The target was M protein E1 from Bifidobacterium longum, or possibly a single domain of it, and the binder was a 124-residue nanobody.

Target sequence: MKKTPEAVAMPVSDAQILIREYMRLTLTESVPRQGKDPDVARRLLDSLARNISQAVTFKTLRKDMYGTEENLDDFISERTVSGYTAMFENMFVIDPIKGWVPPARDPKRLQTKARRYFADPSIAAAMLGMSPAALIGDWQTFGFLFENLCIRDLLVYARSLLDIGIEPVRYYHDDSGLECDAIIELSDGRWGGIEIKSSEDKVPEAAANLCRLKGKLLRNPSARTREPEFLAVLVGVGEFAYQRDDGVYVIPVGVLGA

Starting nanobody: AVQLQASGGGFVQPGGSLRLSCAASGFTFSSYDMGWFRQAPGKEREFVSYISSDGGRTYYADSVKGRFTISRDNSKNTVYLQMNSLRAEDTATYYCAKGNLLQLLLRLLLKDYWGQGTQVTVSS

The site was a largely nonpolar surface formed by the target's helices (Tyr157, Val255), strands (Ile184, Leu186, Phe230, Leu234, Tyr249, Ile251) and loops, including the chain end from Leu256 to Ala258. The starting nanobody covered it mainly with a leucine-rich CDR3. Residues are numbered sequentially along each chain, not by an antibody scheme.

All structures and binding effects came from computation rather than measurement. Each variant was built on the baseline, the best design up to that point.

The first variant changed leucine 101 to isoleucine and leucine 110 to glycine, and was predicted to bind more loosely than the start. In CDR3, Ile101 kept the target's Ile251 and added Ala241, while Gly110 traded packing against target Leu161 and Leu162 for a backbone hydrogen bond to Arg190. The lost side chain may have outweighed the gains, but the swaps were not separated. Neither was kept.

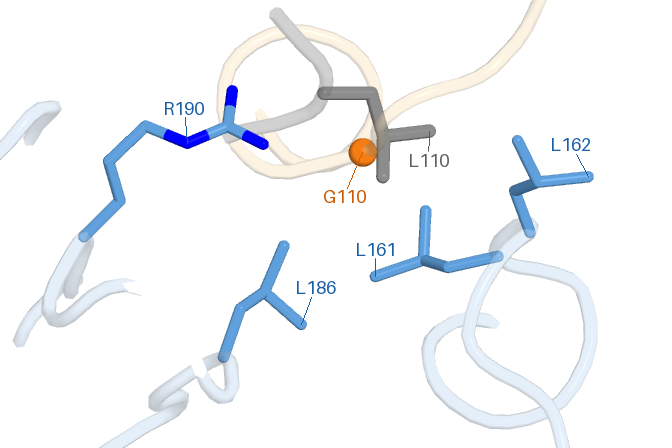
Leucine 110 to glycine, with the old side chain in gray, the new residue in orange, and target Leu161, Leu162, Leu186 and Arg190 in blue. The close-ups each come from a single predicted structure, whose polar contacts are dashed; some don't hold up in repeat predictions, and the text doesn't count them.

Following the swap of leucine 109 to tyrosine, predicted binding was greatly reduced, and the baseline stood. This CDR3 leucine had nestled among the target's Ile184, Leu186, Arg190, Trp191, Glu229 and Phe230. The variant could not be placed reliably, so a poor fit for the larger ring was only an inference.

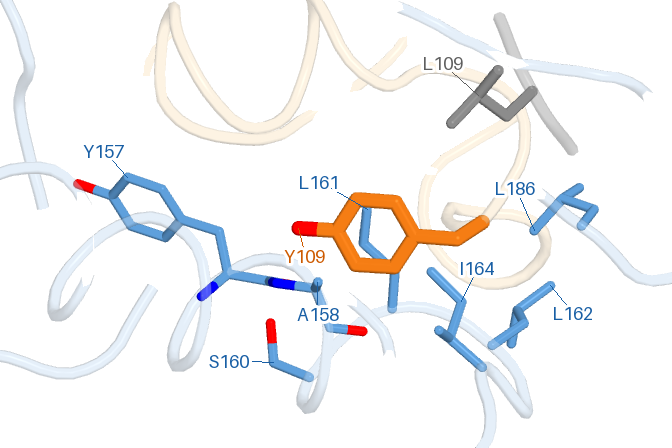
Leucine 109 to tyrosine, overlaid on the earlier pose near target Tyr157, Leu161, Leu162 and Leu186.

With aspartate 33 changed to leucine, modelled binding was far worse, and the swap was dropped. Asp33, in CDR1, had only grazed the target's Val255 and Gly257, yet the variant had no dependable binding position. Such light contacts did not explain so large a loss.

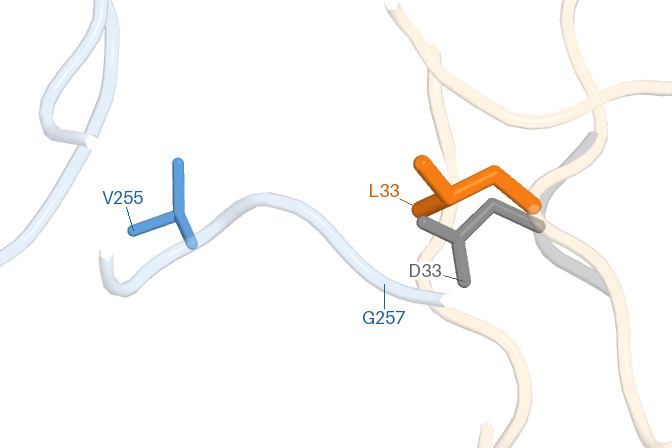
Aspartate 33 to leucine, overlaid on the earlier pose beside target Val255 and Gly257.

Relative to the baseline, leucine 106 to serine made the predicted interaction much weaker. Leu106 in CDR3 had rested against the target's Tyr157, Leu161, Ile184 and Phe230, and no convincing complex emerged without it. A small polar side chain probably could not cover that oily patch, and the leucine stayed.

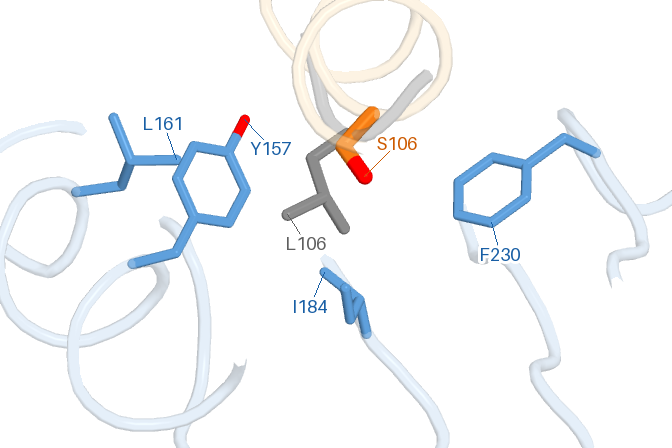
Leucine 106 to serine, with target Tyr157, Leu161, Ile184 and Phe230.

After leucine 102 to tyrosine and leucine 105 to glutamine, computed binding moved sharply downward. Within CDR3, Leu102 had met the target's Leu154, Tyr157, Leu234 and Leu256, and Leu105 its Phe230 and Tyr249. The variant's placement was uncertain, and extra bulk at 102, polarity at 105 or both could have been responsible. The pair was discarded.

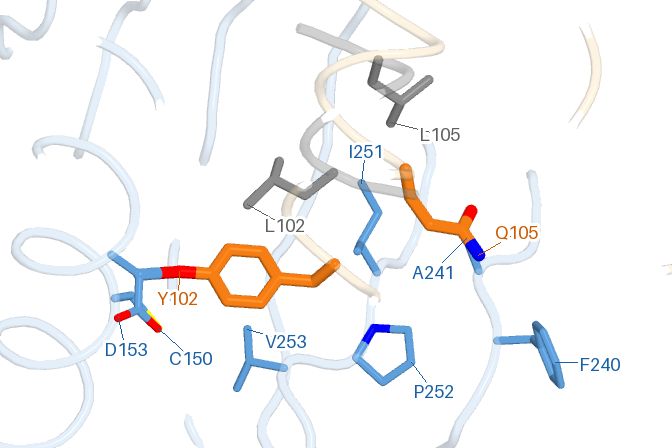
Leucine 102 to tyrosine and leucine 105 to glutamine, with target residues including Phe240, Ile251 and Val253.

Tyrosine 32 to tryptophan, together with asparagine 100 to glutamine, was predicted to bind more loosely than the baseline. Trp32 in CDR1 lost the tyrosine's contact with target Ala258. Gln100 in CDR3 still hydrogen-bonded to target Tyr157, but gave up the packing against Leu256 and Gly257 and the bond to the Gly257 backbone. The binder's Tyr59 also lost its bond to the target's Gln243 backbone. A poorer hold on the target's chain end was a plausible cause, and neither swap was retained.

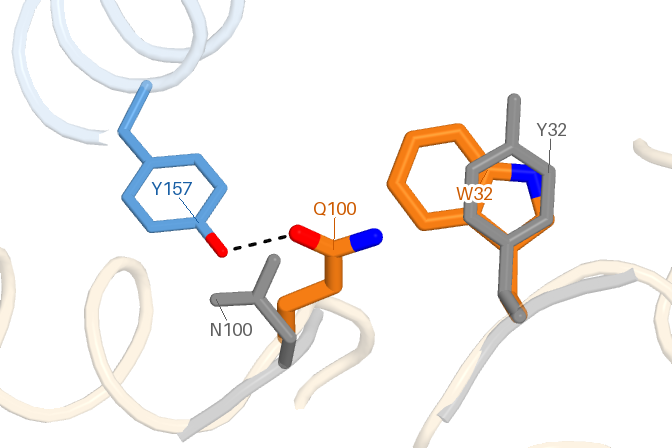
Tyrosine 32 to tryptophan and asparagine 100 to glutamine, with target Tyr157 and the old binder overlaid on the new pose.

Following glutamine 103 to phenylalanine, expected binding fell steeply, leaving the baseline unchanged. This CDR3 glutamine had leaned on the target's Tyr157. Aromatic rings can pack well together, but the variant yielded no trustworthy pose, and the contacts did not reveal why.

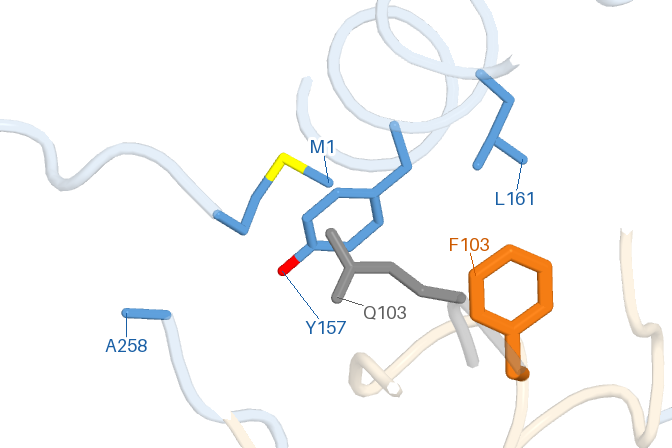
Glutamine 103 to phenylalanine, overlaid on the earlier pose near target Tyr157, Leu161 and Ala258.

With the CDR3 swaps asparagine 100 to tryptophan and lysine 111 to glutamate, modelled binding was far worse, and no reliable arrangement was found. Tryptophan probably could not reproduce the asparagine's hydrogen bonds to target Tyr157 and Gly257. Glutamate reversed a charge that had lain against target Arg190, which might have seemed favorable, but its own effect was unknown. Both were set aside.

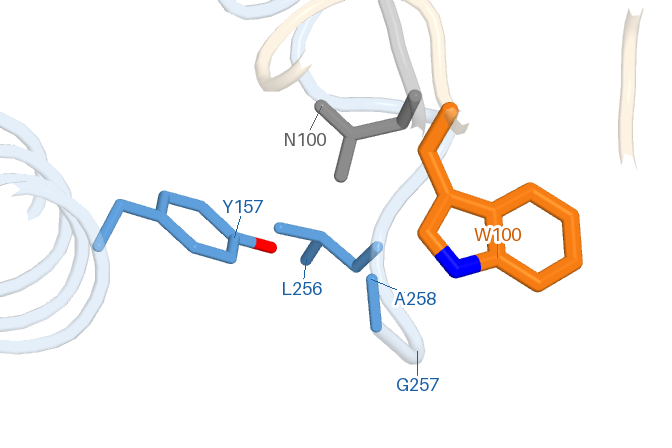
Asparagine 100 to tryptophan, with target Tyr157, Leu256, Gly257 and Ala258.

Relative to the baseline, leucine 102 to isoleucine with glutamine 103 to arginine made the predicted interaction stronger. Ile102 kept the target's Tyr157, Leu234 and Leu256 and exchanged Leu154 for Val253, while Arg103 stayed against Tyr157. Elsewhere, the binder's Asp33 gained packing against target Gly257 and a backbone hydrogen bond with Ala258, and framework Phe47 reached target Tyr249, although binder Tyr59 lost its bond to target Gln243. The pair may have let the nanobody settle better against the chain end. Both swaps entered the baseline.

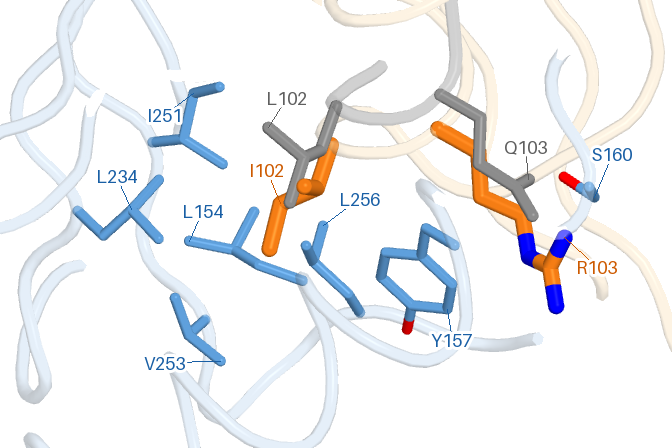
Leucine 102 to isoleucine and glutamine 103 to arginine, with target Leu154, Tyr157, Leu234, Val253 and Leu256.

After tyrosine 32 to glutamine and leucine 109 to proline, computed binding dropped far below the new baseline, with no credible pose. The swaps removed a ring that had touched target Ala258 and a leucine that had filled the pocket around target Ile184 and Phe230. Proline might also have distorted the backbone that bonded to target Arg190. The loss could not be apportioned, and neither swap went forward.

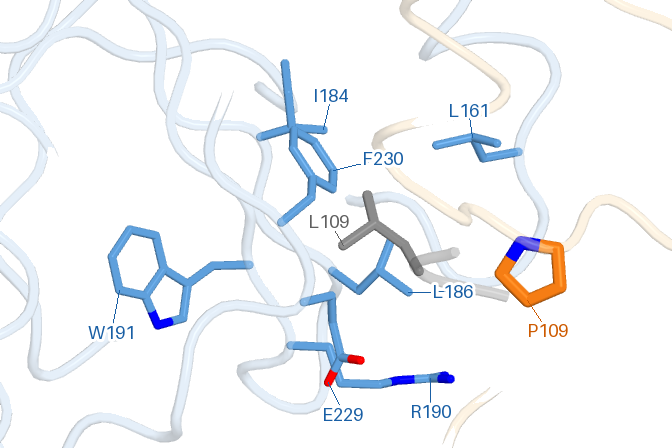
Leucine 109 to proline, overlaid on the earlier pose among target Ile184, Leu186, Arg190 and Phe230.

Arginine 57 to phenylalanine was predicted to bind more tightly than the baseline. In CDR2, the arginine had packed only against the target's Val255, whereas the ring also reached Phe240 and Ala241. This nonpolar patch apparently suited an aromatic group better than a flexible, charged one. The binder's Lys111 lost contact with target Arg190, but Phe57 was adopted.

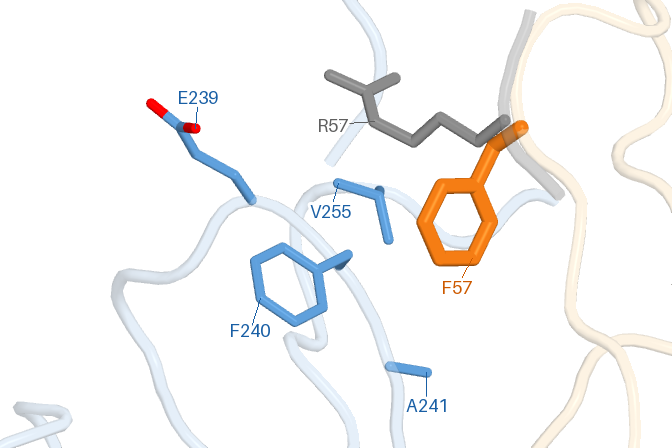
Arginine 57 to phenylalanine, with target Glu239, Phe240, Ala241 and Val255.

Following leucine 109 to phenylalanine, predicted binding was reduced. The ring kept the target's Glu229 and Phe230 but lost Ile184, Leu186, Arg190 and Trp191, and the binder's Leu105 left target Tyr249. Binder Leu110 picked up target Leu186, and framework Glu44 no longer sat near the like charge of target Glu229, but these did not compensate. Shape seemed to matter here as well as hydrophobicity, and Leu109 remained.

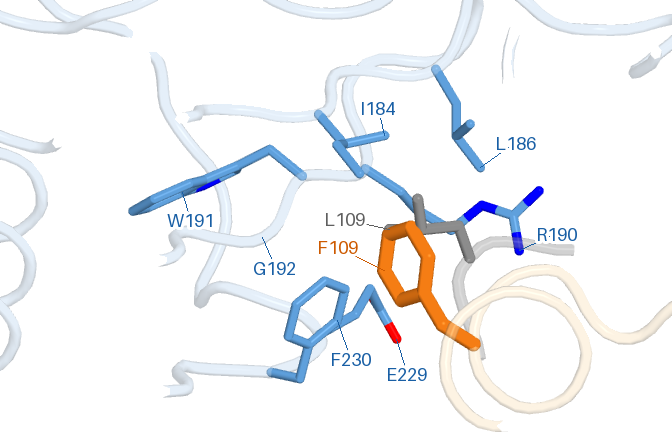
Leucine 109 to phenylalanine, with target Ile184, Leu186, Arg190, Trp191, Glu229 and Phe230.

With tyrosine 59 changed to isoleucine, modelled binding was better, and the swap joined the baseline. Both side chains at this CDR2 position lay against the target's Ala241 and Tyr242, so the ring appeared dispensable. The backbone hydrogen bond with target Ala258 passed from binder Asp33 to Ser31, binder Lys111 regained target Arg190, and binder Leu105 lost a contact with target Ile251. These shifts suggested a small reseating without clearly explaining the gain.

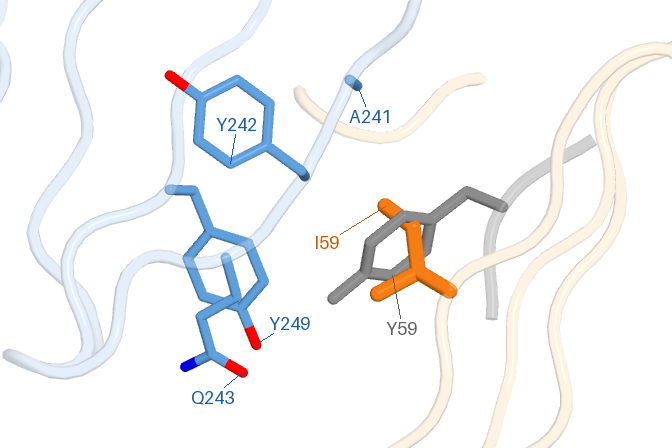
Tyrosine 59 to isoleucine, with target Ala241, Tyr242, Gln243 and Tyr249.

Relative to that baseline, leucine 106 to aspartate made the predicted interaction much weaker, and it was rejected. The leucine had packed against the target's Tyr157, Ile184 and Phe230. The aspartate made no lasting contact, and the nanobody took a different pose. Burying a charge among nonpolar residues is costly, and together with the serine result this pointed to a need for a hydrophobic side chain.

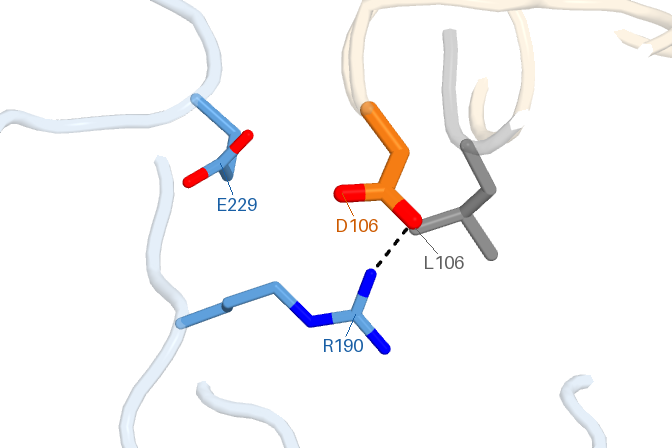
Leucine 106 to aspartate, with target Arg190 and Glu229 and the old binder overlaid on the new pose.

After isoleucine 102 was changed back to leucine, computed binding moved steeply downward. Leucine kept the target's Tyr157, Leu234, Ile251 and Leu256 and added Leu154, and the binder's Phe57 and Leu108 gained contacts too. However, binder Ser31 lost its bond to target Ala258, and binder Asp33 lost its bond and packing with target Gly257. Isoleucine's branching near the backbone may have helped seat CDR1 on the chain end. This isolated a benefit of Ile102, at least in this background, and it was kept.

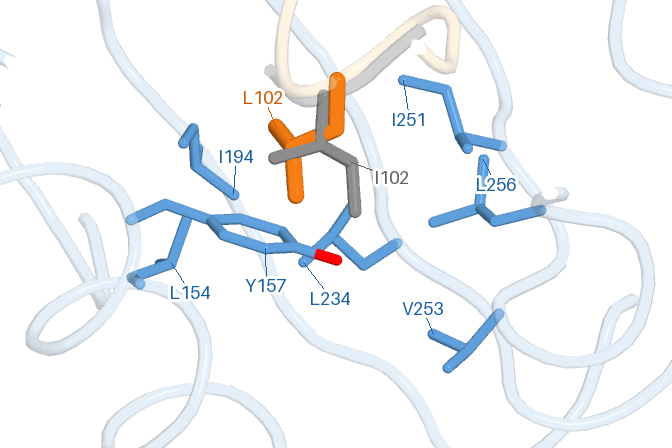
Isoleucine 102 to leucine, with target Leu154, Tyr157, Leu234, Ile251 and Leu256.

Phenylalanine 57 to arginine, paired with asparagine 100 to serine, was predicted to bind more loosely than the baseline. Arg57 touched the target's Phe240 but not Ala241 or Val255. Ser100 held only the bond to the target's Gly257 backbone, losing Tyr157, Leu256 and Ala258, and the binder's Ser31 and Asp33 again released the chain end. The earlier single swap at 57 suggested that arginine bore some of the cost, but serine's share was unknown. Neither was adopted.

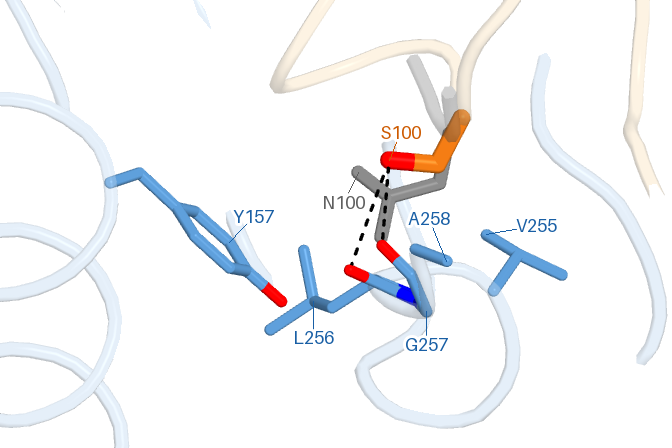
Asparagine 100 to serine, with target Tyr157, Val255, Leu256, Gly257 and Ala258.

Following leucine 109 to phenylalanine, this time with Ile59 in place, predicted binding was greatly reduced, and the leucine again stayed. The ring retained all of the leucine's contacts, including the backbone bond to target Arg190, and the only loss was between binder Phe57 and target Val255. The contacts did not account for the size of the drop, though its direction matched the earlier aromatic swaps here.

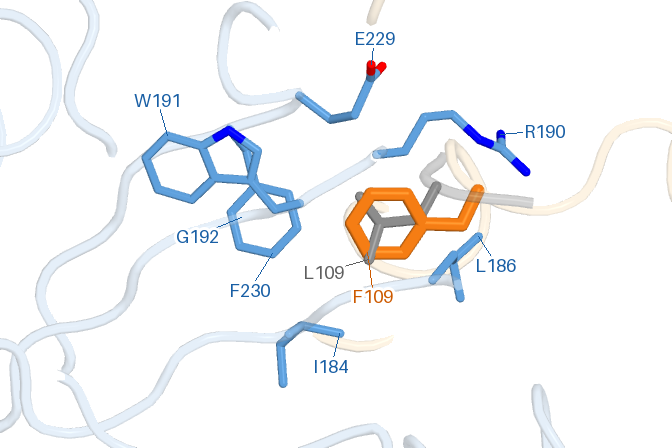
Leucine 109 to phenylalanine, among target Ile184, Leu186, Arg190, Trp191, Glu229 and Phe230.

The best design overall carried arginine 57 to phenylalanine, tyrosine 59 to isoleucine, leucine 102 to isoleucine and glutamine 103 to arginine. It was predicted to bind far better than the start, with a confidently modelled interface.

Final nanobody: AVQLQASGGGFVQPGGSLRLSCAASGFTFSSYDMGWFRQAPGKEREFVSYISSDGGFTIYADSVKGRFTISRDNSKNTVYLQMNSLRAEDTATYYCAKGNLIRLLLRLLLKDYWGQGTQVTVSS

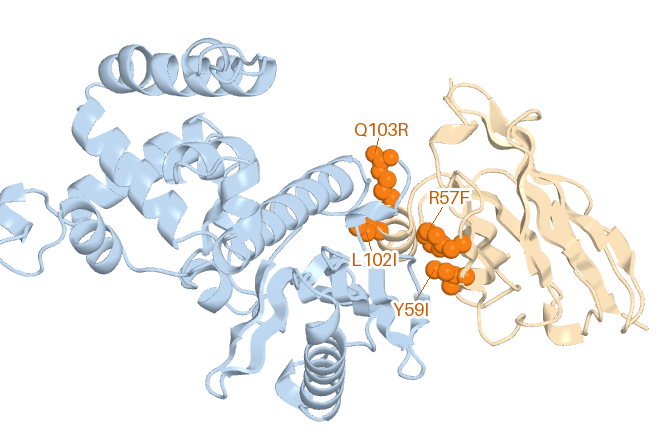
The whole final complex, with the target in pale blue, the binder in pale orange and the side chains that differ from the start as orange spheres.

The predictions favored a binder with aliphatic CDR3 side chains on the target's nonpolar core: Ile102 against target Tyr157, Leu234 and Leu256, Leu106 against target Tyr157, Ile184 and Phe230, and Leu109 in the pocket by target Leu186 and Trp191. The binder's Leu101, Leu105, Leu110 and Arg103 extended that surface, though their individual worth was not established. In CDR2, the preference was for an aromatic ring at 57, facing target Phe240, Ala241 and Val255, and for isoleucine over tyrosine at 59.

They also favored hydrogen bonds to the backbone of target Gly257 and Ala258, supplied by the binder's Ser31 backbone and its short polar residues Asp33 and Asn100. Variants that loosened this hold fared worse even when they gained packing elsewhere. The changes the predictions argued against were polar or charged residues at 106, aromatic rings at 109, phenylalanine at 103, leucine at 33, and a return to leucine at 102. Every replacement of Asn100 also lost ground, although always alongside another swap.